The target is a Pseudomonas protein containing an immunity protein 40 domain, and the sequence used may cover only part of it. Its binding site consists of an exposed strand edge and the face of a neighbouring helix.

Target sequence: MTLADLQRLSVSQSELVLPYPHAITALQLLEATGAILMGWEGWLLYPDGRLGHSDMHQGTTDTSALSSSEAYSWAKASMTLSQNEHELQNETTDIKLLFCIVVNA

Starting minibinder, 76 residues: SPRRVVGTSLKQHANAKQMTVDVIVELRDEDGEVEVTTIDIVRHDDTIDVEVEGPDADSPAVRALVERWVDTLRAR

Predicted structure:
Amino acid sequence: MTLADLQRLSVSQSELVLPYPHAITALQLLEATGAILMGWEGWLLYPDGRLGHSDMHQGTTDTSALSSSEAYSWAKASMTLSQNEHELQNETTDIKLLFCIVVNA
Amino acid sequence: SPRRVVGTSLKQHANAKQMTVDVIVELRDEDGEVEVTTIDIVRHDDTIDVEVEGPDADSPAVRALVERWVDTLRAR
């Protein structure tokens, strides 16, 4: 699976906005390209197809202070934490948490 | 009847000195009223400090959240 494949799966044409399994794959691929990770923002996909930004889930890094491997490792851990909490809170609502990955090109 | 968690906001940050998780937990009672409990977790080196404030700070649901978060932060 390539970054181009993931971009086609993204709900945004300009950003990588992906569900948890694909978001983790995107982090692995982005790290390999040398992209500088700034953080990620949660989006919500409602069962009627509506998209919203989630004020409830986000992660940020101080890129001047972390190595690339540290930033990507942290992003994986923080997304996993947010995904687990979202699943616990939304077990009956069919609202999906998506991860908008923010990089500095 | 214990209040049920109906929302969790996770704002996670990392810098050179520490990793932080600021959690806002919304809990709803039988009458539909929502109360807020906040959890602030800071990992600095091998030390994890946790501060929990709010009417549900001692509830099993909030304690379970804190334990899971601390375990995850300690493992990394």

All structures and binding outcomes here came from a model, and none was measured.

In the starting design, the binder's first strand paired with the target's, with binder Leu10, Gln12 and Ala14 making backbone hydrogen bonds along target Met56 to Asp62. The binder's helix brought Arg68, Trp69 and Thr72 against the target helix around Leu81 and Glu85. Each variant carried one swap and was compared with the baseline, the best design up to that point.

## Variant 1: Ala14Glu

Ala14Glu, in the binder's first strand, lowered predicted affinity and was dropped. Alanine had rested against target Trp74 while its backbone paired with target Thr60 and Asp62. The model could not place this variant reliably, so a poor fit for the larger, charged side chain is only an inference.

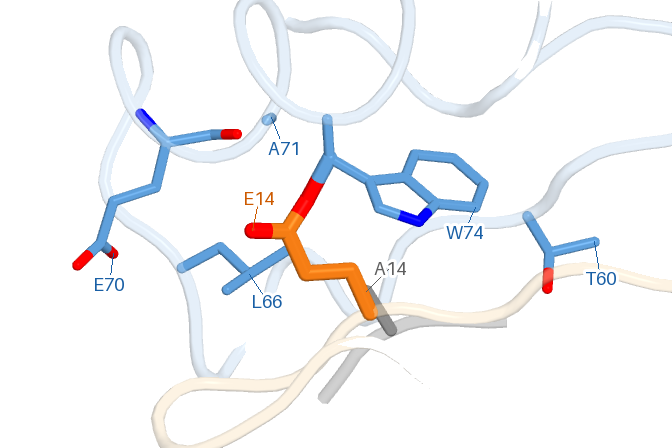
Ala14Glu near target Thr60, Leu66 and Trp74, with the old side chain gray, the new one orange and target residues blue. The close-ups each come from a single predicted structure, whose polar contacts are dashed; the description keeps to bonds found in a majority of the models.

## Variant 2: Gln12Trp

Gln12Trp left predicted affinity essentially unchanged, and the baseline stood. From the first strand, glutamine had hydrogen-bonded to target Ser82 and the backbone of Ser78. Tryptophan lost those bonds but kept the strand pairing and lay against target Ser78 and Leu81, so burial of its broad ring may have compensated.

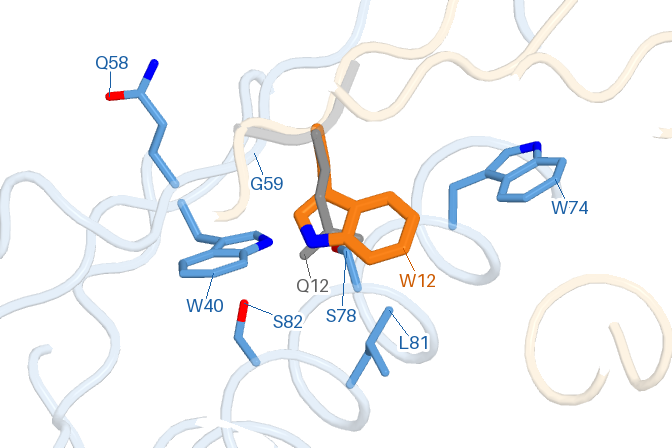
Gln12Trp with target Ser78, Leu81 and Ser82.

## Variant 3: Thr8Val

With Thr8Val, predicted affinity rose sharply, and this became the baseline. Threonine, early in the first strand, had touched target Gln89; valine reached Glu85 as well. Binder Ser9 and Leu10 also gained contacts with target His57, and binder Lys11 with Met56. Trading a hydroxyl for a methyl probably seated this end of the strand better.

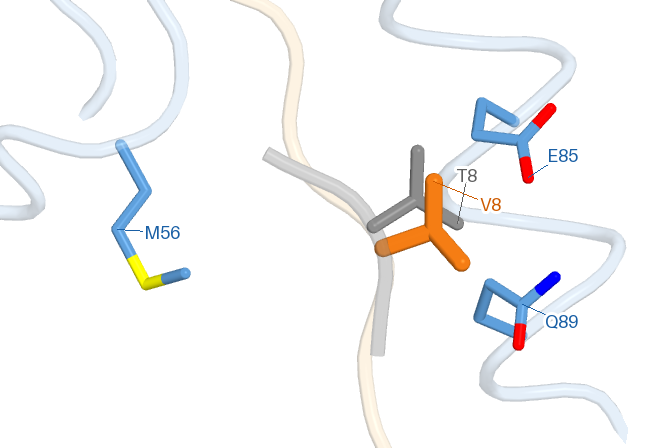
Thr8Val beside target Met56, Glu85 and Gln89.

## Variant 4: Arg68Asn

Arg68Asn, in the binder's helix, was predicted to destabilize the complex severely, so arginine stayed. It had formed a salt bridge with target Glu85, whereas the shorter, neutral asparagine found no lasting partner. The missing charge pair is the likeliest cause, though binder Leu10 also lost contact with target Leu81.

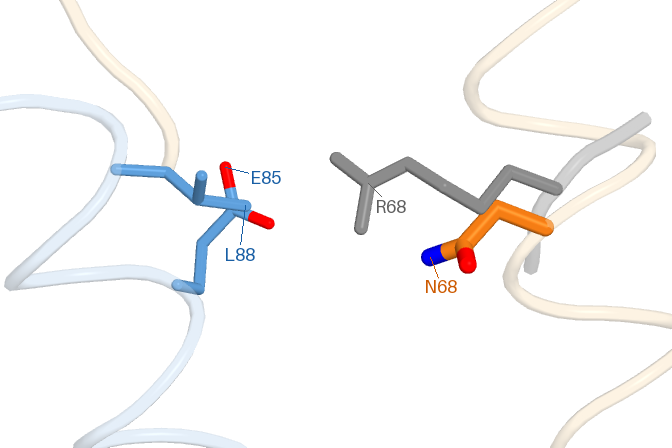
Arg68Asn with target Glu85 and Leu88.

## Variant 5: Arg76Glu

Arg76Glu, at the binder's C-terminus, made the design less likely to bind, by the model, and was set aside. Arginine had leaned on target Leu81, which glutamate only grazed. A shorter side chain ending in a carboxylate presumably covered that nonpolar surface poorly.

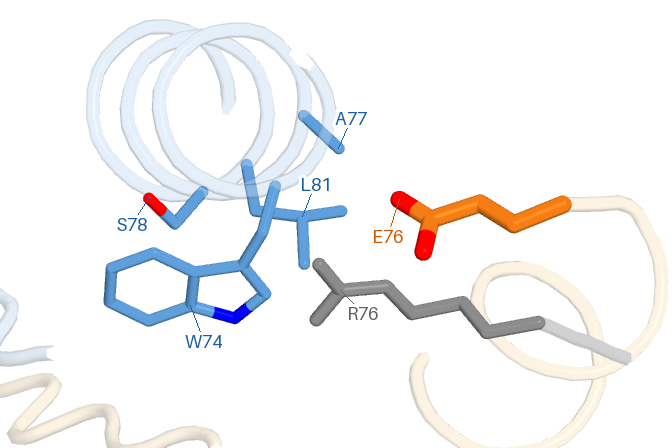
Arg76Glu near target Ala77, Ser78 and Leu81.

## Variant 6: Gln12Thr

Gln12Thr brought a steep fall in predicted affinity and was not kept. Threonine preserved the strand pairing and added hydrogen bonds to target Gln58 and Thr60, but lost those to Ser78 and Ser82. It seemed too short to bond across to the target helix and too small to compensate as tryptophan may have.

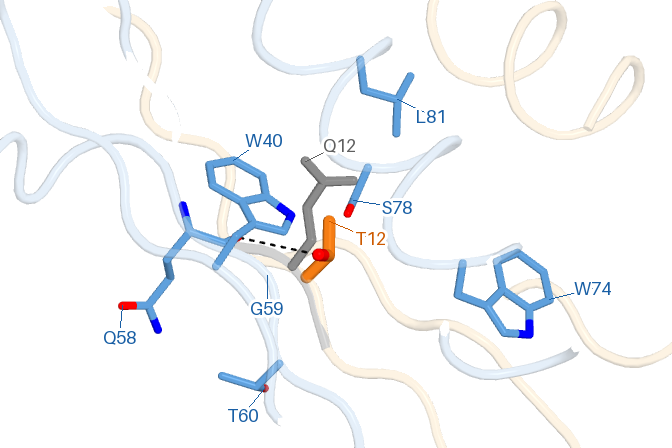
Gln12Thr with target Gln58, Thr60 and Ser78.

## Variant 7: Arg76Tyr

Arg76Tyr was predicted to destabilize the complex, leaving the baseline in place. The binder's terminal residue now touched target Ala77 instead of Leu81, and its first strand lost some contacts with target Met56 and His57. As with glutamate, poorer coverage of Leu81 may have contributed.

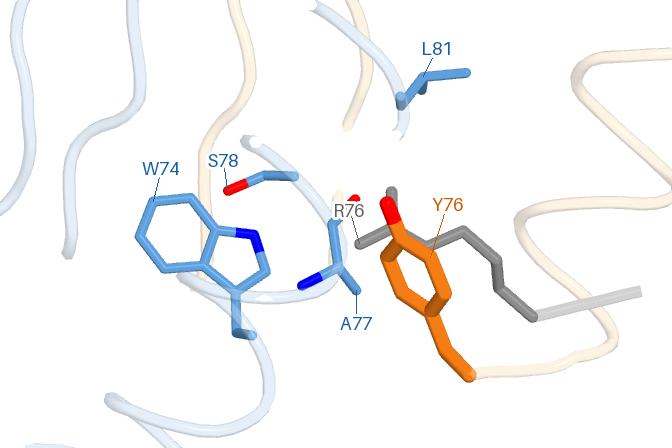
Arg76Tyr beside target Trp74, Ala77 and Leu81.

## Variant 8: Lys11Phe

With Lys11Phe in its first strand, the binder was far less likely to bind, by the model, so lysine remained. Lysine had hydrogen-bonded to the backbone of target Asp55 and lain along Met56 and Gln58. Phenylalanine retained only the Gln58 contact, suggesting that a polar tip mattered beside this target loop.

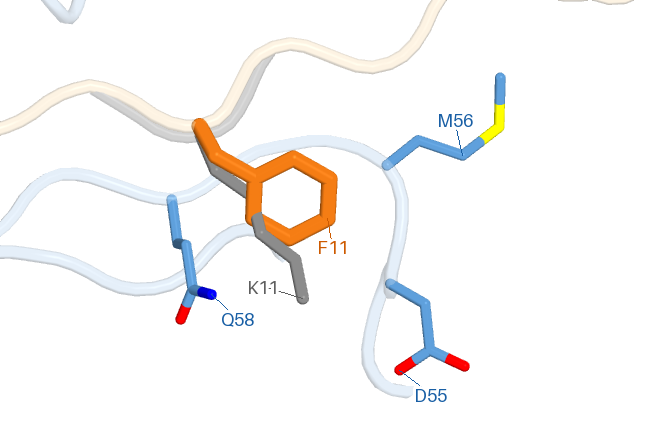
Lys11Phe with target Asp55, Met56 and Gln58.

## Variant 9: Lys11Tyr

Lys11Tyr lowered predicted affinity and was also dropped. Tyrosine touched target Asp55 and kept a hydrogen bond to its backbone, but gave up lysine's contacts with Met56 and Gln58. The retained bond may explain why it cost less than phenylalanine, which lacks the hydroxyl.

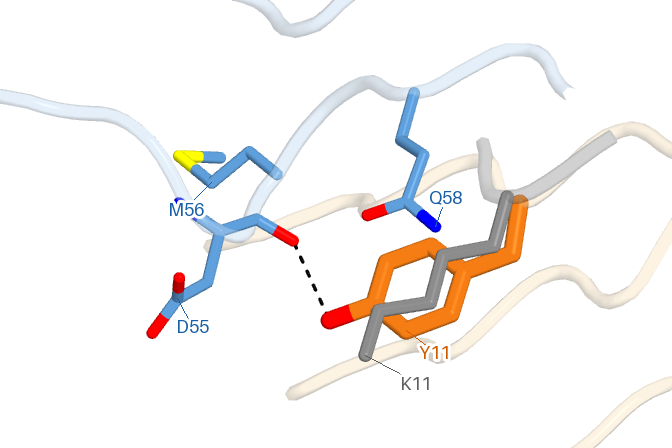
Lys11Tyr near target Asp55, Met56 and Gln58.

## Variant 10: Leu10Met

Leu10Met was predicted to stabilize the complex and joined Val8 in the baseline. Methionine kept the strand pairing and the side-chain contacts with target His57 and Leu81, and touched Glu85 in place of Ser82, although a hydrogen bond to His57 was lost. Binder Trp69 gained a hydrogen bond to target Glu85, and binder Arg76 to the backbone of target Ala77. The flexible, unbranched chain may have let its neighbours settle more favorably.

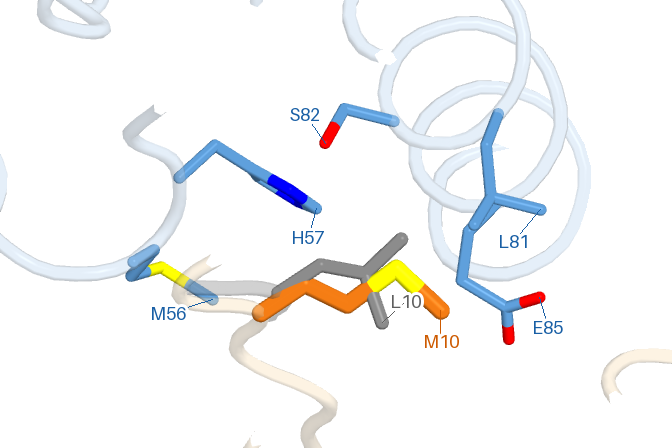
Leu10Met among target His57, Leu81, Ser82 and Glu85.

## Variant 11: Gln12Met

After Gln12Met, predicted affinity fell sharply, and glutamine was retained. Methionine touched target Trp40, Trp74, Ser78 and Leu81, but lost glutamine's hydrogen bonds to Ser78 and Ser82. Its nonpolar contacts apparently did not repay that loss. Why tryptophan broke even, on an earlier baseline, was not clear from the contacts alone.

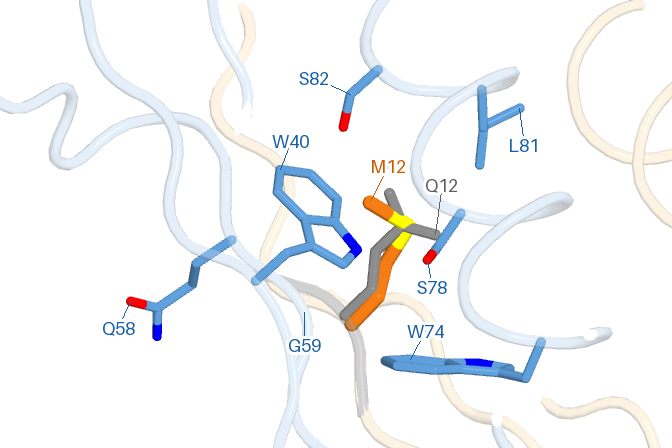
Gln12Met among target Trp40, Trp74, Ser78 and Ser82.

## Variant 12: Thr72Val

Thr72Val, in the binder's helix, was predicted to destabilize the complex greatly and was discarded. Both side chains touched target Leu81, and nothing changed elsewhere, so the contacts did not explain the result. The same substitution had helped at binder position 8, a reminder that its value depends on the setting.

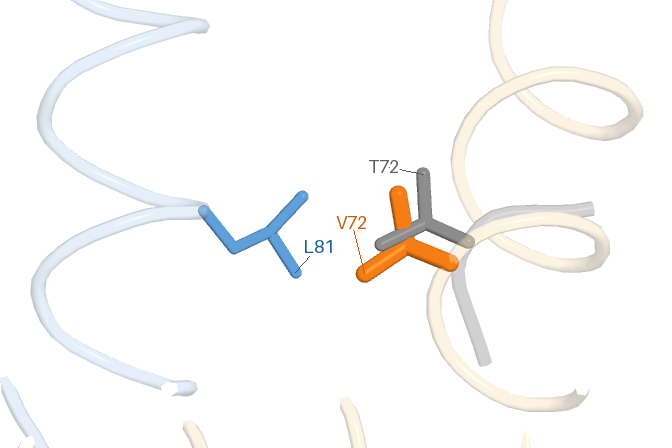
Thr72Val beside target Leu81.

## Variant 13: Met10Val

Met10Val left the design much less likely to bind, by the model, and methionine stayed. Valine lost the contacts with target His57, Leu81 and Glu85, along with the backbone pairing to Met56, though it still paired with Gln58. The short, branched side chain probably could not span the gap to the target helix.

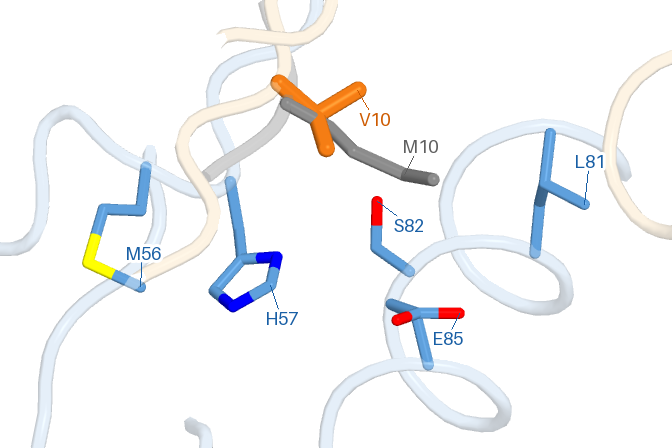
Met10Val with target Met56, His57, Leu81 and Glu85.

## Variant 14: Arg76Trp

Arg76Trp raised predicted affinity and was carried into the baseline. By this stage, arginine touched target Ala77 and hydrogen-bonded to its backbone. Tryptophan gave up that bond but spread across target Ala77, Ser78 and Leu81, while Val21 in the binder's second strand also reached Leu81. The indole seemingly covered a stretch of helix that glutamate and the smaller tyrosine ring had not.

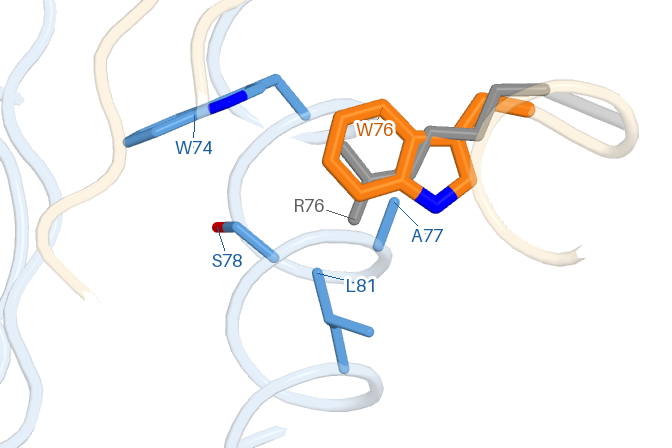
Arg76Trp near target Ala77, Ser78 and Leu81.

## Variant 15: Met10Gln

With Met10Gln, predicted affinity dropped steeply, so the baseline held. The binder shifted, and residue 10 paired with target Thr60 instead of Met56 and Gln58 while hydrogen-bonding to Ser82. Glutamine is about as long as methionine, so its polar amide was probably what fitted poorly between target His57 and Leu81.

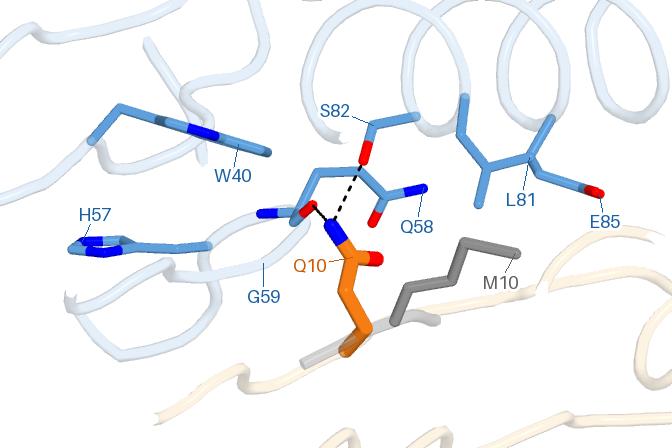
Met10Gln among target His57, Gln58, Leu81 and Ser82.

## Variant 16: Val8Lys

Val8Lys made the design far less likely to bind, by the model, and was not kept. Valine had nestled against target Glu85 and Gln89; with lysine, no dependable arrangement of the complex emerged. Despite the nearby negative charge, the position appeared to suit a compact nonpolar group better than a long cationic one.

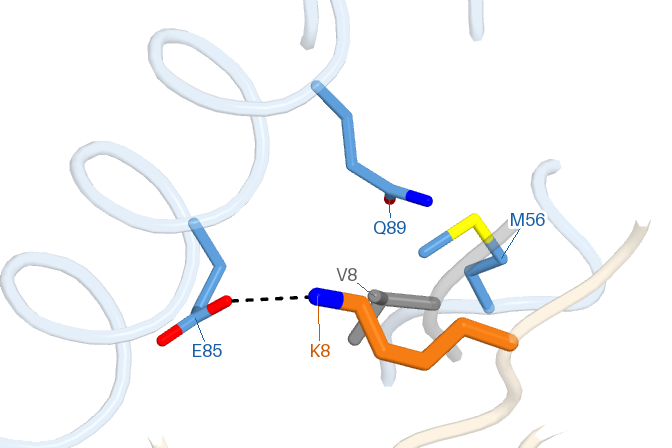
Val8Lys near target Met56, Glu85 and Gln89.

## The final design and the target's preferences

The best design overall was Thr8Val/Leu10Met/Arg76Trp, with a confidently modelled interface and a predicted affinity far above that of the start.

Final sequence: SPRRVVGVSMKQHANAKQMTVDVIVELRDEDGEVEVTTIDIVRHDDTIDVEVEGPDADSPAVRALVERWVDTLRAW

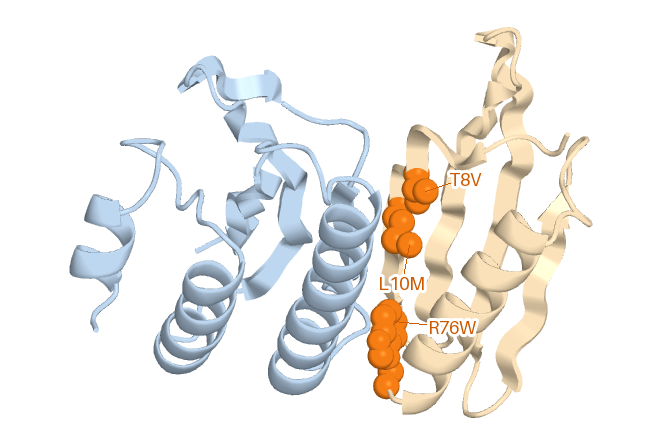
The final complex, with the target pale blue, the binder pale orange and the side chains from Thr8Val/Leu10Met/Arg76Trp as orange spheres.

The predictions favor a binder that pairs its strand with target Met56 to Asp62 and covers the adjacent helix around Leu81. Along that binder strand, they favor compact, nonpolar valine at 8, long and flexible methionine at 10, and small alanine at 14 against target Trp74. Polar groups earn their place where they have partners: binder Lys11 beside the target's Asp55 loop, binder Gln12 reaching target Ser78 and Ser82, and binder Arg68 paired with target Glu85. Threonine is preferred to valine at binder position 72, and a broad tryptophan ring at 76.

In the binder, the predictions argue against lysine at 8, a short or polar residue at 10, aromatic rings at 11, threonine or methionine at 12, glutamate at 14, losing the salt bridge at 68, and glutamate or tyrosine at 76.